The starting design was a 126-residue nanobody set against an HTH HARE-type domain-containing protein from Methylobacteriaceae. All structures and binding outcomes described here were computed from models of the complex, not measured.

Target sequence: MPAFAVPVEGEAGLSETVLARRYGRAVIEAVLAVLEEVGRPMHASEILARISEQGFSLPGQDPVAALNTRLWKRSGPGGPLKRLGEAVYAPADAEEA

Starting nanobody: QVQLQESGGGLVAAGGSLRLSCAASGNSFSSLPMGWYRQAPGKERELVASIGSDGRTNYADSVKGRFTISRDNAKNTVYLAMASLKPEDTAVYYCAAGKRIVLDSDGRWGLKYKYWGQGTQVTVSS

Residues are numbered sequentially along each chain, not by an antibody scheme. The nanobody's CDR2 lay against a target helix carrying Leu32 and Glu36, and both CDR1 and CDR2 reached Asp93 in the target's acidic C-terminal loop. CDR3 followed that loop, pairing its backbone with target Glu95, and covered a nonpolar patch around target Pro41, Leu84 and Val88. Each trial mutated the template, meaning the best design so far, and was compared with it.

Trial 1 introduced P33K/G110A/L111F. In CDR1, Pro33 had rested on target Asp93. In CDR3, Gly110 had grazed target Arg40 and Pro41, while Leu111 packed against both and Gly39. Predicted binding deteriorated, and no reliable pose emerged. Losing the proline ring or crowding the target loop with phenylalanine could have been responsible, but the effects were not separable.

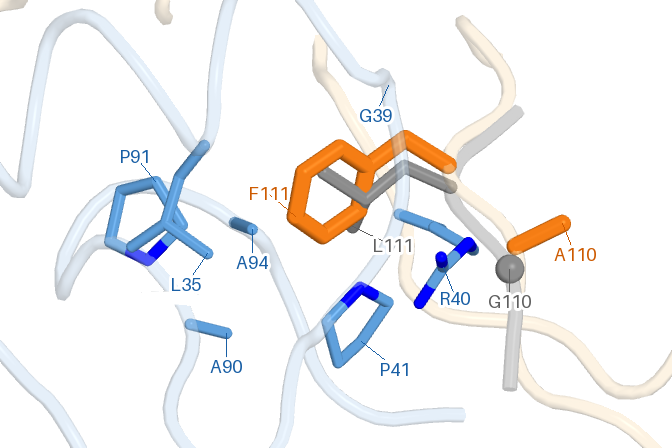
L111F and G110A near target Gly39, Arg40 and Pro41, with old side chains in gray, new ones in orange and target residues in blue. These views use one predicted model apiece and draw its polar contacts as dashes; only those that persist from model to model count as bonds in the text.

Trial 2 combined K99R/I101P/D104K in CDR3. Lys99 had formed a salt bridge with target Glu36, Ile101 had packed against target Leu84, Ala90 and Ala94 through Glu96, and both had paired backbones with Glu95. Asp104 had no persistent contact. The models pointed to a large loss in affinity and could not place the binder confidently. Proline lacks the amide hydrogen used in backbone pairing, making I101P a plausible, though unisolated, cause.

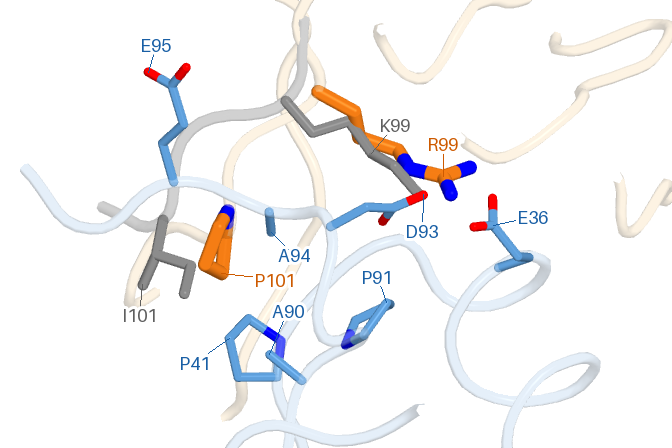
I101P and K99R, overlaid on the template pose, near target Glu36, Ala94 and Glu95.

Trial 3 made G52T in CDR2, where the glycine had only brushed target Asp93. The predicted result was improved binding. Thr52 packed against target Glu36, suggesting that a small branched side chain filled unused space beside the helix. This design became the template.

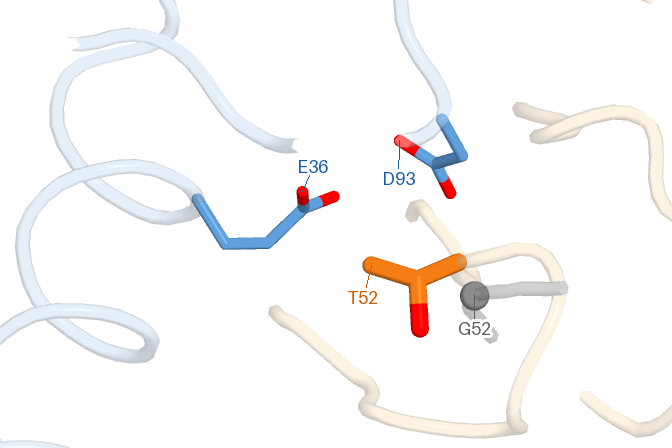
G52T with target Glu36 and Asp93.

Trial 4 introduced P33L/I51N/R56A. Pro33 had contacted target Asp93, and in CDR2 Ile51 had skimmed target Glu36. Arg56 lay on target Leu32 and, in this template, formed a salt bridge with Glu29. These mutations severely compromised the computed affinity, leaving no dependable pose. Alanine could not preserve the salt bridge, although losing the proline or making the usually buried position 51 polar might have mattered as much.

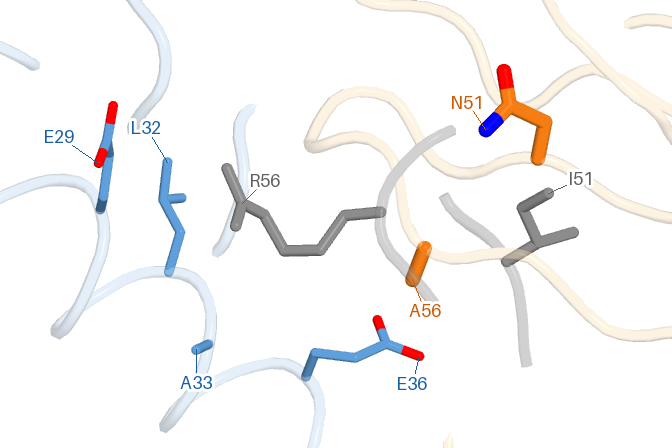
R56A and I51N near target Glu29, Leu32 and Glu36.

Trial 5 made L103R, at a CDR3 position without a lasting target contact. When it was introduced into the template, modelled binding declined. The binder adopted a different pose, in which the Arg103 backbone hydrogen-bonded to the backbones of target Glu95 and Ala97. The new arrangement apparently did not make up for the one it displaced.

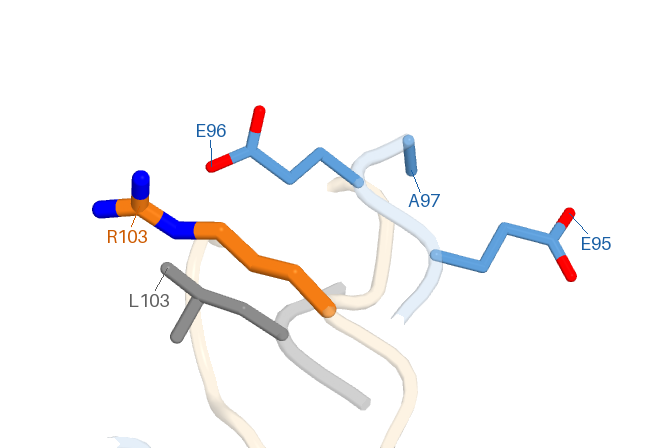
L103R near target Glu95, Glu96 and Ala97, with the earlier binder overlaid on the variant's pose.

Trial 6 combined K99M/I101A/W109Y. Lys99 had supplied the salt bridge to target Glu36, Ile101 had lain between the target's strands and terminal loop, and CDR3 Trp109 had covered target Pro41, Leu84 and Val88. Predicted binding deteriorated sharply, and no credible pose was found. Removing a charge while shrinking two hydrophobic side chains probably took away too much support at once.

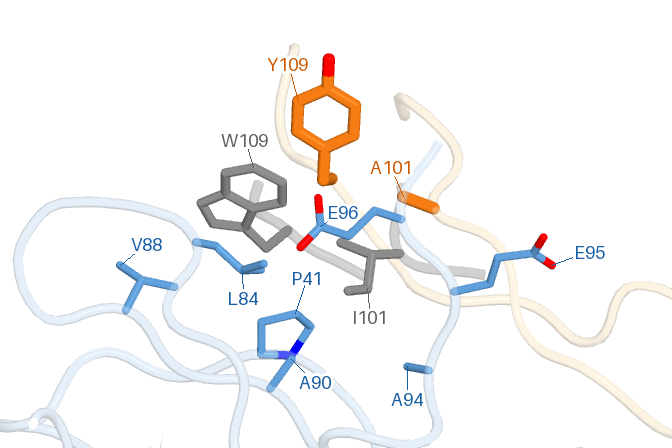
I101A and W109Y, overlaid on the template pose, near target Pro41, Leu84, Val88 and Ala94.

Trial 7 changed only the proline resting on target Asp93, through P33T. A large loss in affinity was predicted, with no well-defined pose. Proline's rigid ring may have both supplied a packing surface and shaped the end of CDR1, which would also fit the results with lysine and leucine there.

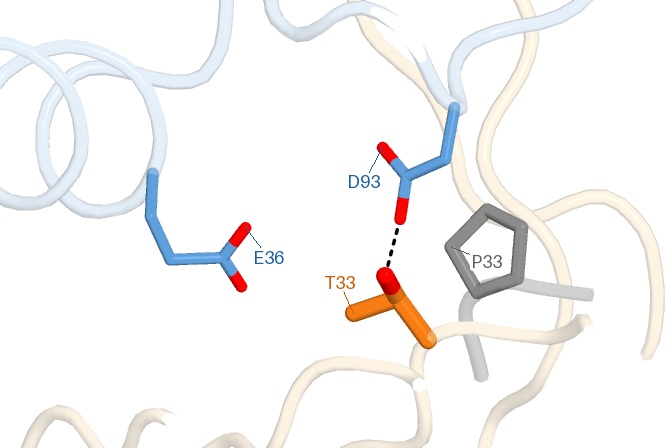
P33T with target Glu36 and Asp93.

Trial 8 made S31R in CDR1, where the serine had no regular contact with the target. The computed outcome was much poorer binding, and the binder's placement became uncertain. The contacts offered no explanation.

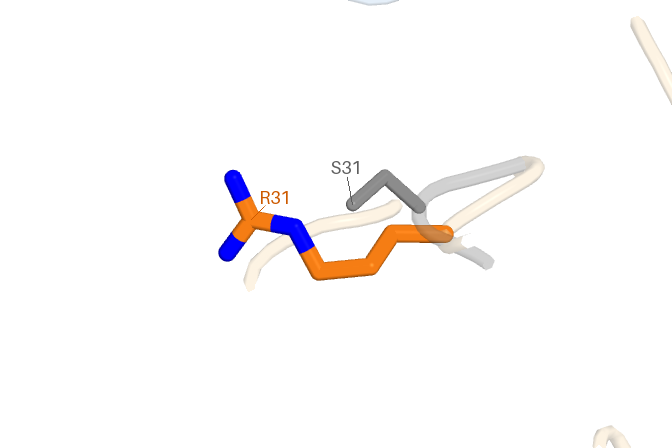
S31R overlaid on the template pose, with no target residue close enough to be drawn.

Trial 9 introduced T52G/I101L/K112R. Thr52 had packed against target Glu36, Ile101 had contacted target Leu84, Ala90 and the terminal loop, and CDR3 Lys112 had no stable partner. The set left predicted affinity badly compromised and yielded no trustworthy pose. Reversing G52T presumably gave up its benefit, and leucine's different branching may have fitted less well at position 101, but neither effect was isolated here.

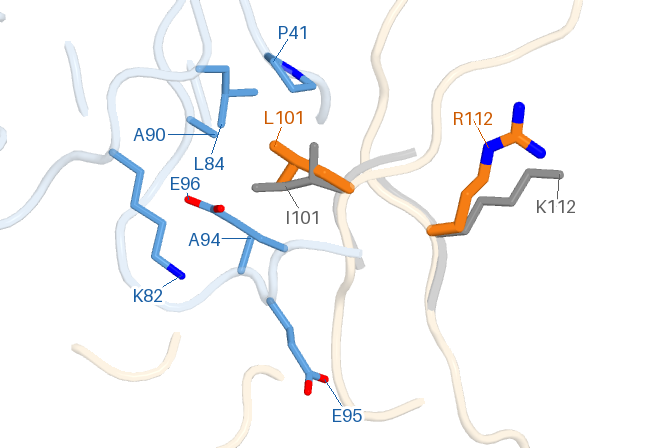
I101L and K112R, overlaid on the template pose, near target Lys82, Leu84, Ala90 and Glu95.

Trial 10 made D106S, at a CDR3 aspartate with no sustained target contact. With this mutation in the template, modelled binding declined steeply and no pose was reliable. No lost contact accounted for this, although the aspartate may have stabilized the turn of the long loop.

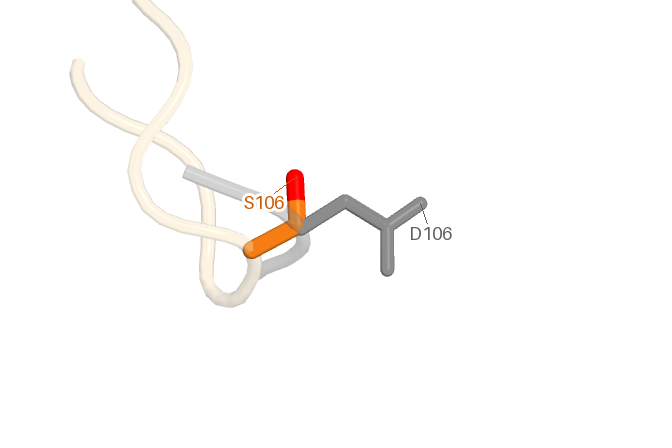
D106S overlaid on the template pose, with no target residue near enough to be drawn.

Trial 11 used W109V to replace the tryptophan covering target Pro41, Leu84 and Val88. Predicted binding deteriorated greatly, and the complex could not be modelled with confidence. Valine is hydrophobic but was probably too short to span a patch suited to a broad aromatic ring.

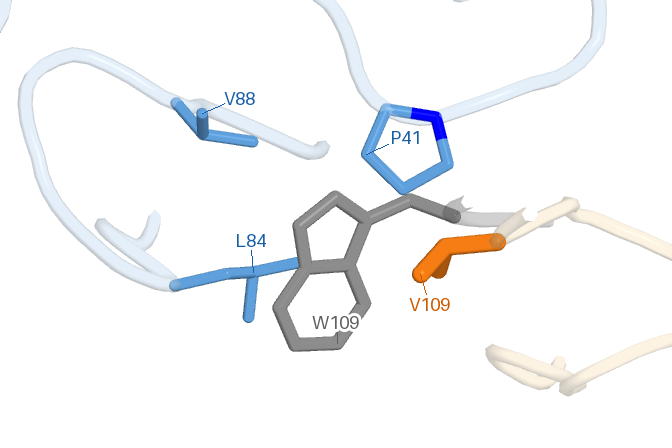
W109V with target Pro41, Leu84 and Val88.

Trial 12 combined S31R/K99R/G110T. Ser31 had no persistent contact, and Gly110 lightly touched target Arg40 and Pro41. Lys99 had engaged target Glu36 by a salt bridge, Ala94 by packing and Glu95 through the backbone. The models indicated a probable gain in affinity. Arg99 kept those interactions, added a salt bridge to target Asp93 and packed against Pro91, while Arg31 and Thr110 gained no contacts. In CDR2, Asn58 acquired a hydrogen bond to the backbone of target Glu36, and Ser50 lost its bond to that residue.

Arginine's broad guanidinium group, reaching both acids, was the likeliest source of the gain, though K99R was never tested alone. If so, its companions in trial 2 had masked the benefit. Why S31R was tolerated here but not by itself remained unclear. All three mutations entered the template.

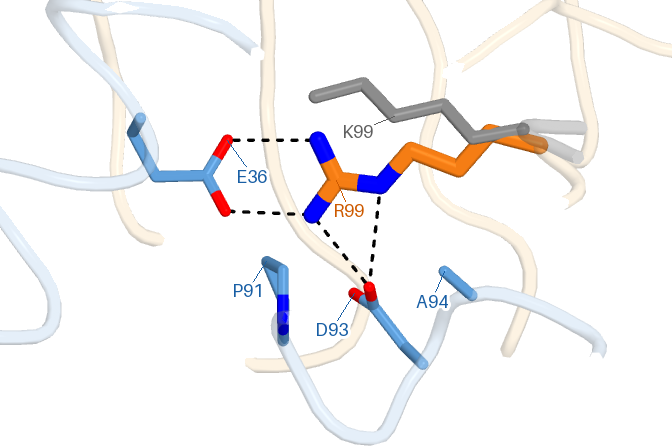
K99R with target Glu36, Pro91, Asp93 and Ala94.

Trial 13 made S53N in CDR2. The serine had packed against target Asp93 and hydrogen-bonded to it through both backbone and side chain. The prediction was poorer binding. Asn53 retained the packing and the backbone bond but not the side-chain bond, suggesting that the short hydroxyl suited this spacing better than an amide.

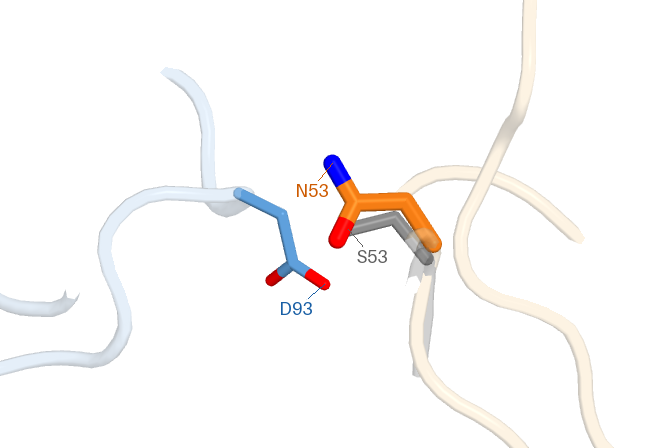
S53N with target Asp93.

Trial 14 applied L103R to the updated template, in which Leu103 still had no lasting contact. This time the mutation improved the computed affinity. Arg103 made no persistent contact either, but CDR3 Lys114 now packed against its salt-bridge partner, target Glu95. Added positive charge near an acidic loop may have helped once the mutations of trial 12 held the original pose more firmly, although the contacts did not establish this. L103R was carried forward.

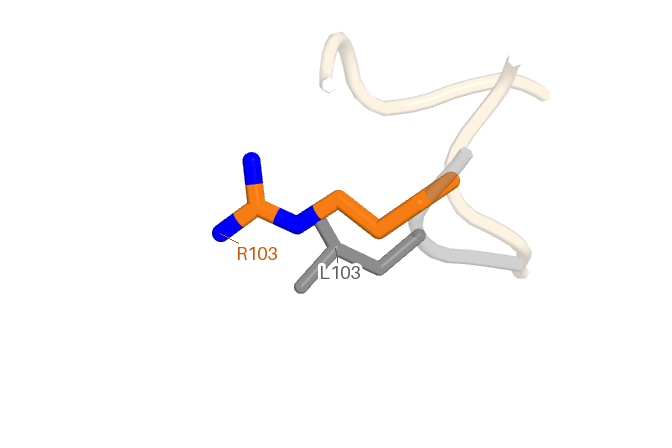
L103R, with no target residue close enough to be drawn.

Trial 15 made R56Y, replacing the arginine that paired with target Glu29 and lay on Leu32. On its introduction, predicted binding declined. Tyr56 packed against target Ile28, Glu29, Leu32 and Pro80 but could not form the salt bridge. Binder Thr52 and Asn58 lost their hold on target Glu36, while Ser50 gained packing on it, Asn58 moved onto target Ala33 and Ile101 paired backbones with target Ala97. The wider packing apparently did not repay the lost charge pair and the rearrangement of CDR2.

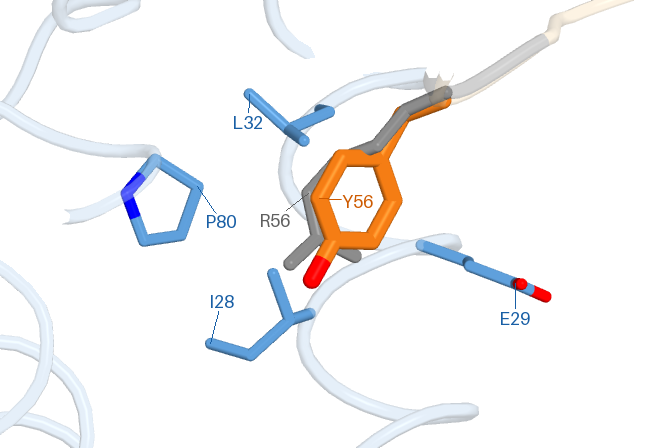
R56Y near target Ile28, Glu29, Leu32 and Pro80, with the earlier binder overlaid on the variant's pose.

Trial 16 combined R100Y/I101T/W109Y in CDR3. Arg100 had just reached target Glu95, Ile101 had packed against target Leu84, Ala90 and Ala94 through Glu96, and Trp109 had covered the nonpolar patch. Modelled binding deteriorated. Tyr100 packed against target Glu95 and Ala97, and Tyr109 kept the tryptophan's partners. Thr101 hydrogen-bonded to the backbones of target Glu95 and Ala97 but packed only on Pro41 and Leu84, and binder Lys114 lost its packing on Glu95. Reduced hydrophobic contact at position 101 was a plausible cause, as was the removal of a positive charge.

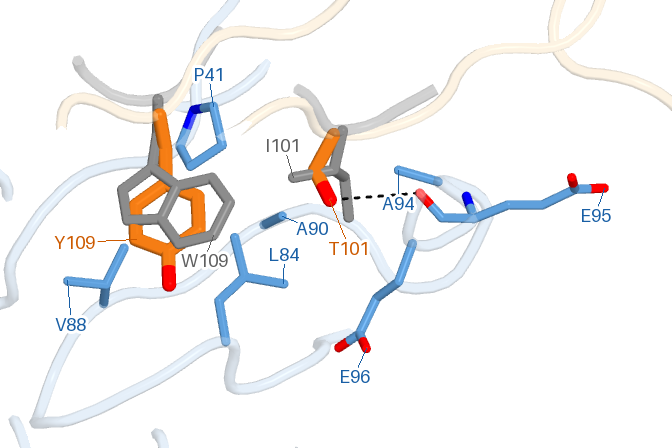
I101T and W109Y near target Pro41, Leu84, Val88, Ala90 and Glu95.

Trial 17 made L111Q, where the leucine had packed against target Gly39, Arg40, Pro41 and, in this template, Pro91. The calculations suggested a large loss in affinity. The pose changed, with Gln111 hydrogen-bonding to the backbone of target Glu36 and keeping only Gly39 of its former partners. A polar amide was probably a poor match for the surface formed by the target's prolines.

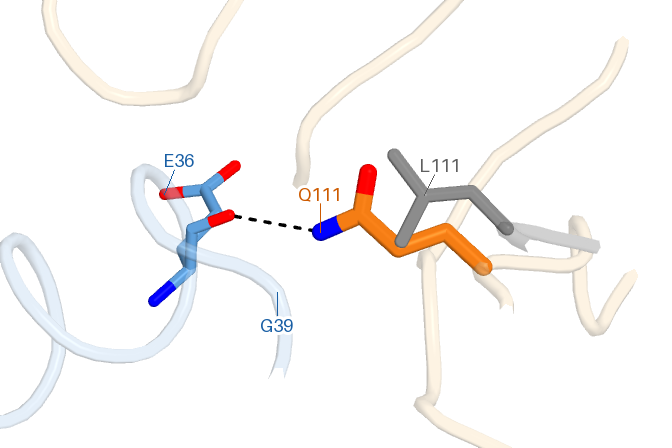
L111Q near target Glu36 and Gly39, with the earlier binder overlaid on the variant's pose.

The best design overall was that of trial 14, carrying S31R/G52T/K99R/L103R/G110T. It was predicted to bind far better than the starting nanobody, and its interface was modelled with confidence.

Final nanobody: QVQLQESGGGLVAAGGSLRLSCAASGNSFSRLPMGWYRQAPGKERELVASITSDGRTNYADSVKGRFTISRDNAKNTVYLAMASLKPEDTAVYYCAAGRRIVRDSDGRWTLKYKYWGQGTQVTVSS

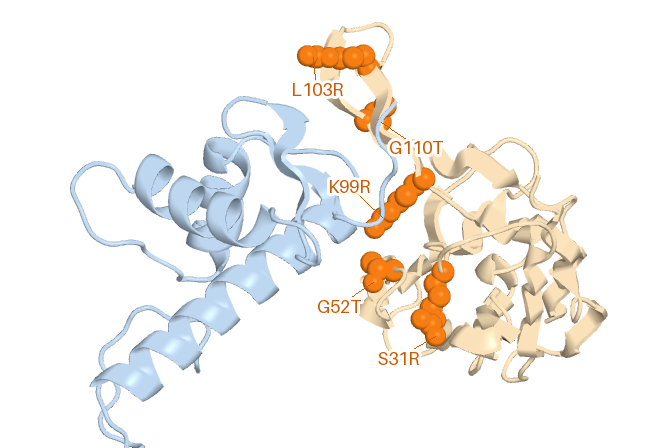
The whole final complex, with the target in pale blue, the binder in pale orange and side chains differing from the start as orange spheres.

Overall, the predictions favored a binder that met this target's acids with well-placed positive charges: Arg99 between target Glu36 and Asp93, Arg56 at Glu29 and Lys114 at Glu95. Around these, they favored compact side chains, with Thr52 and Asn58 against target Glu36, and the ring of Pro33 and hydroxyl of Ser53 against Asp93. The target's nonpolar surface was best served by Ile101 over Leu84, Ala90 and Ala94, a large aromatic such as Trp109 over Pro41, Leu84 and Val88, and Leu111 against Pro41 and Pro91. Binder positions 99 and 101 also provided the backbone pairing with target Glu95.

The predictions argued against replacing Pro33, lengthening Ser53, removing the charge at position 56, or making the hydrophobic anchors much smaller or polar, even in exchange for new hydrogen bonds. Binder positions outside the interface were not freely changeable either: Asp106 was best retained, and arginine at 31 or 103 was favorable or tolerated only alongside other mutations.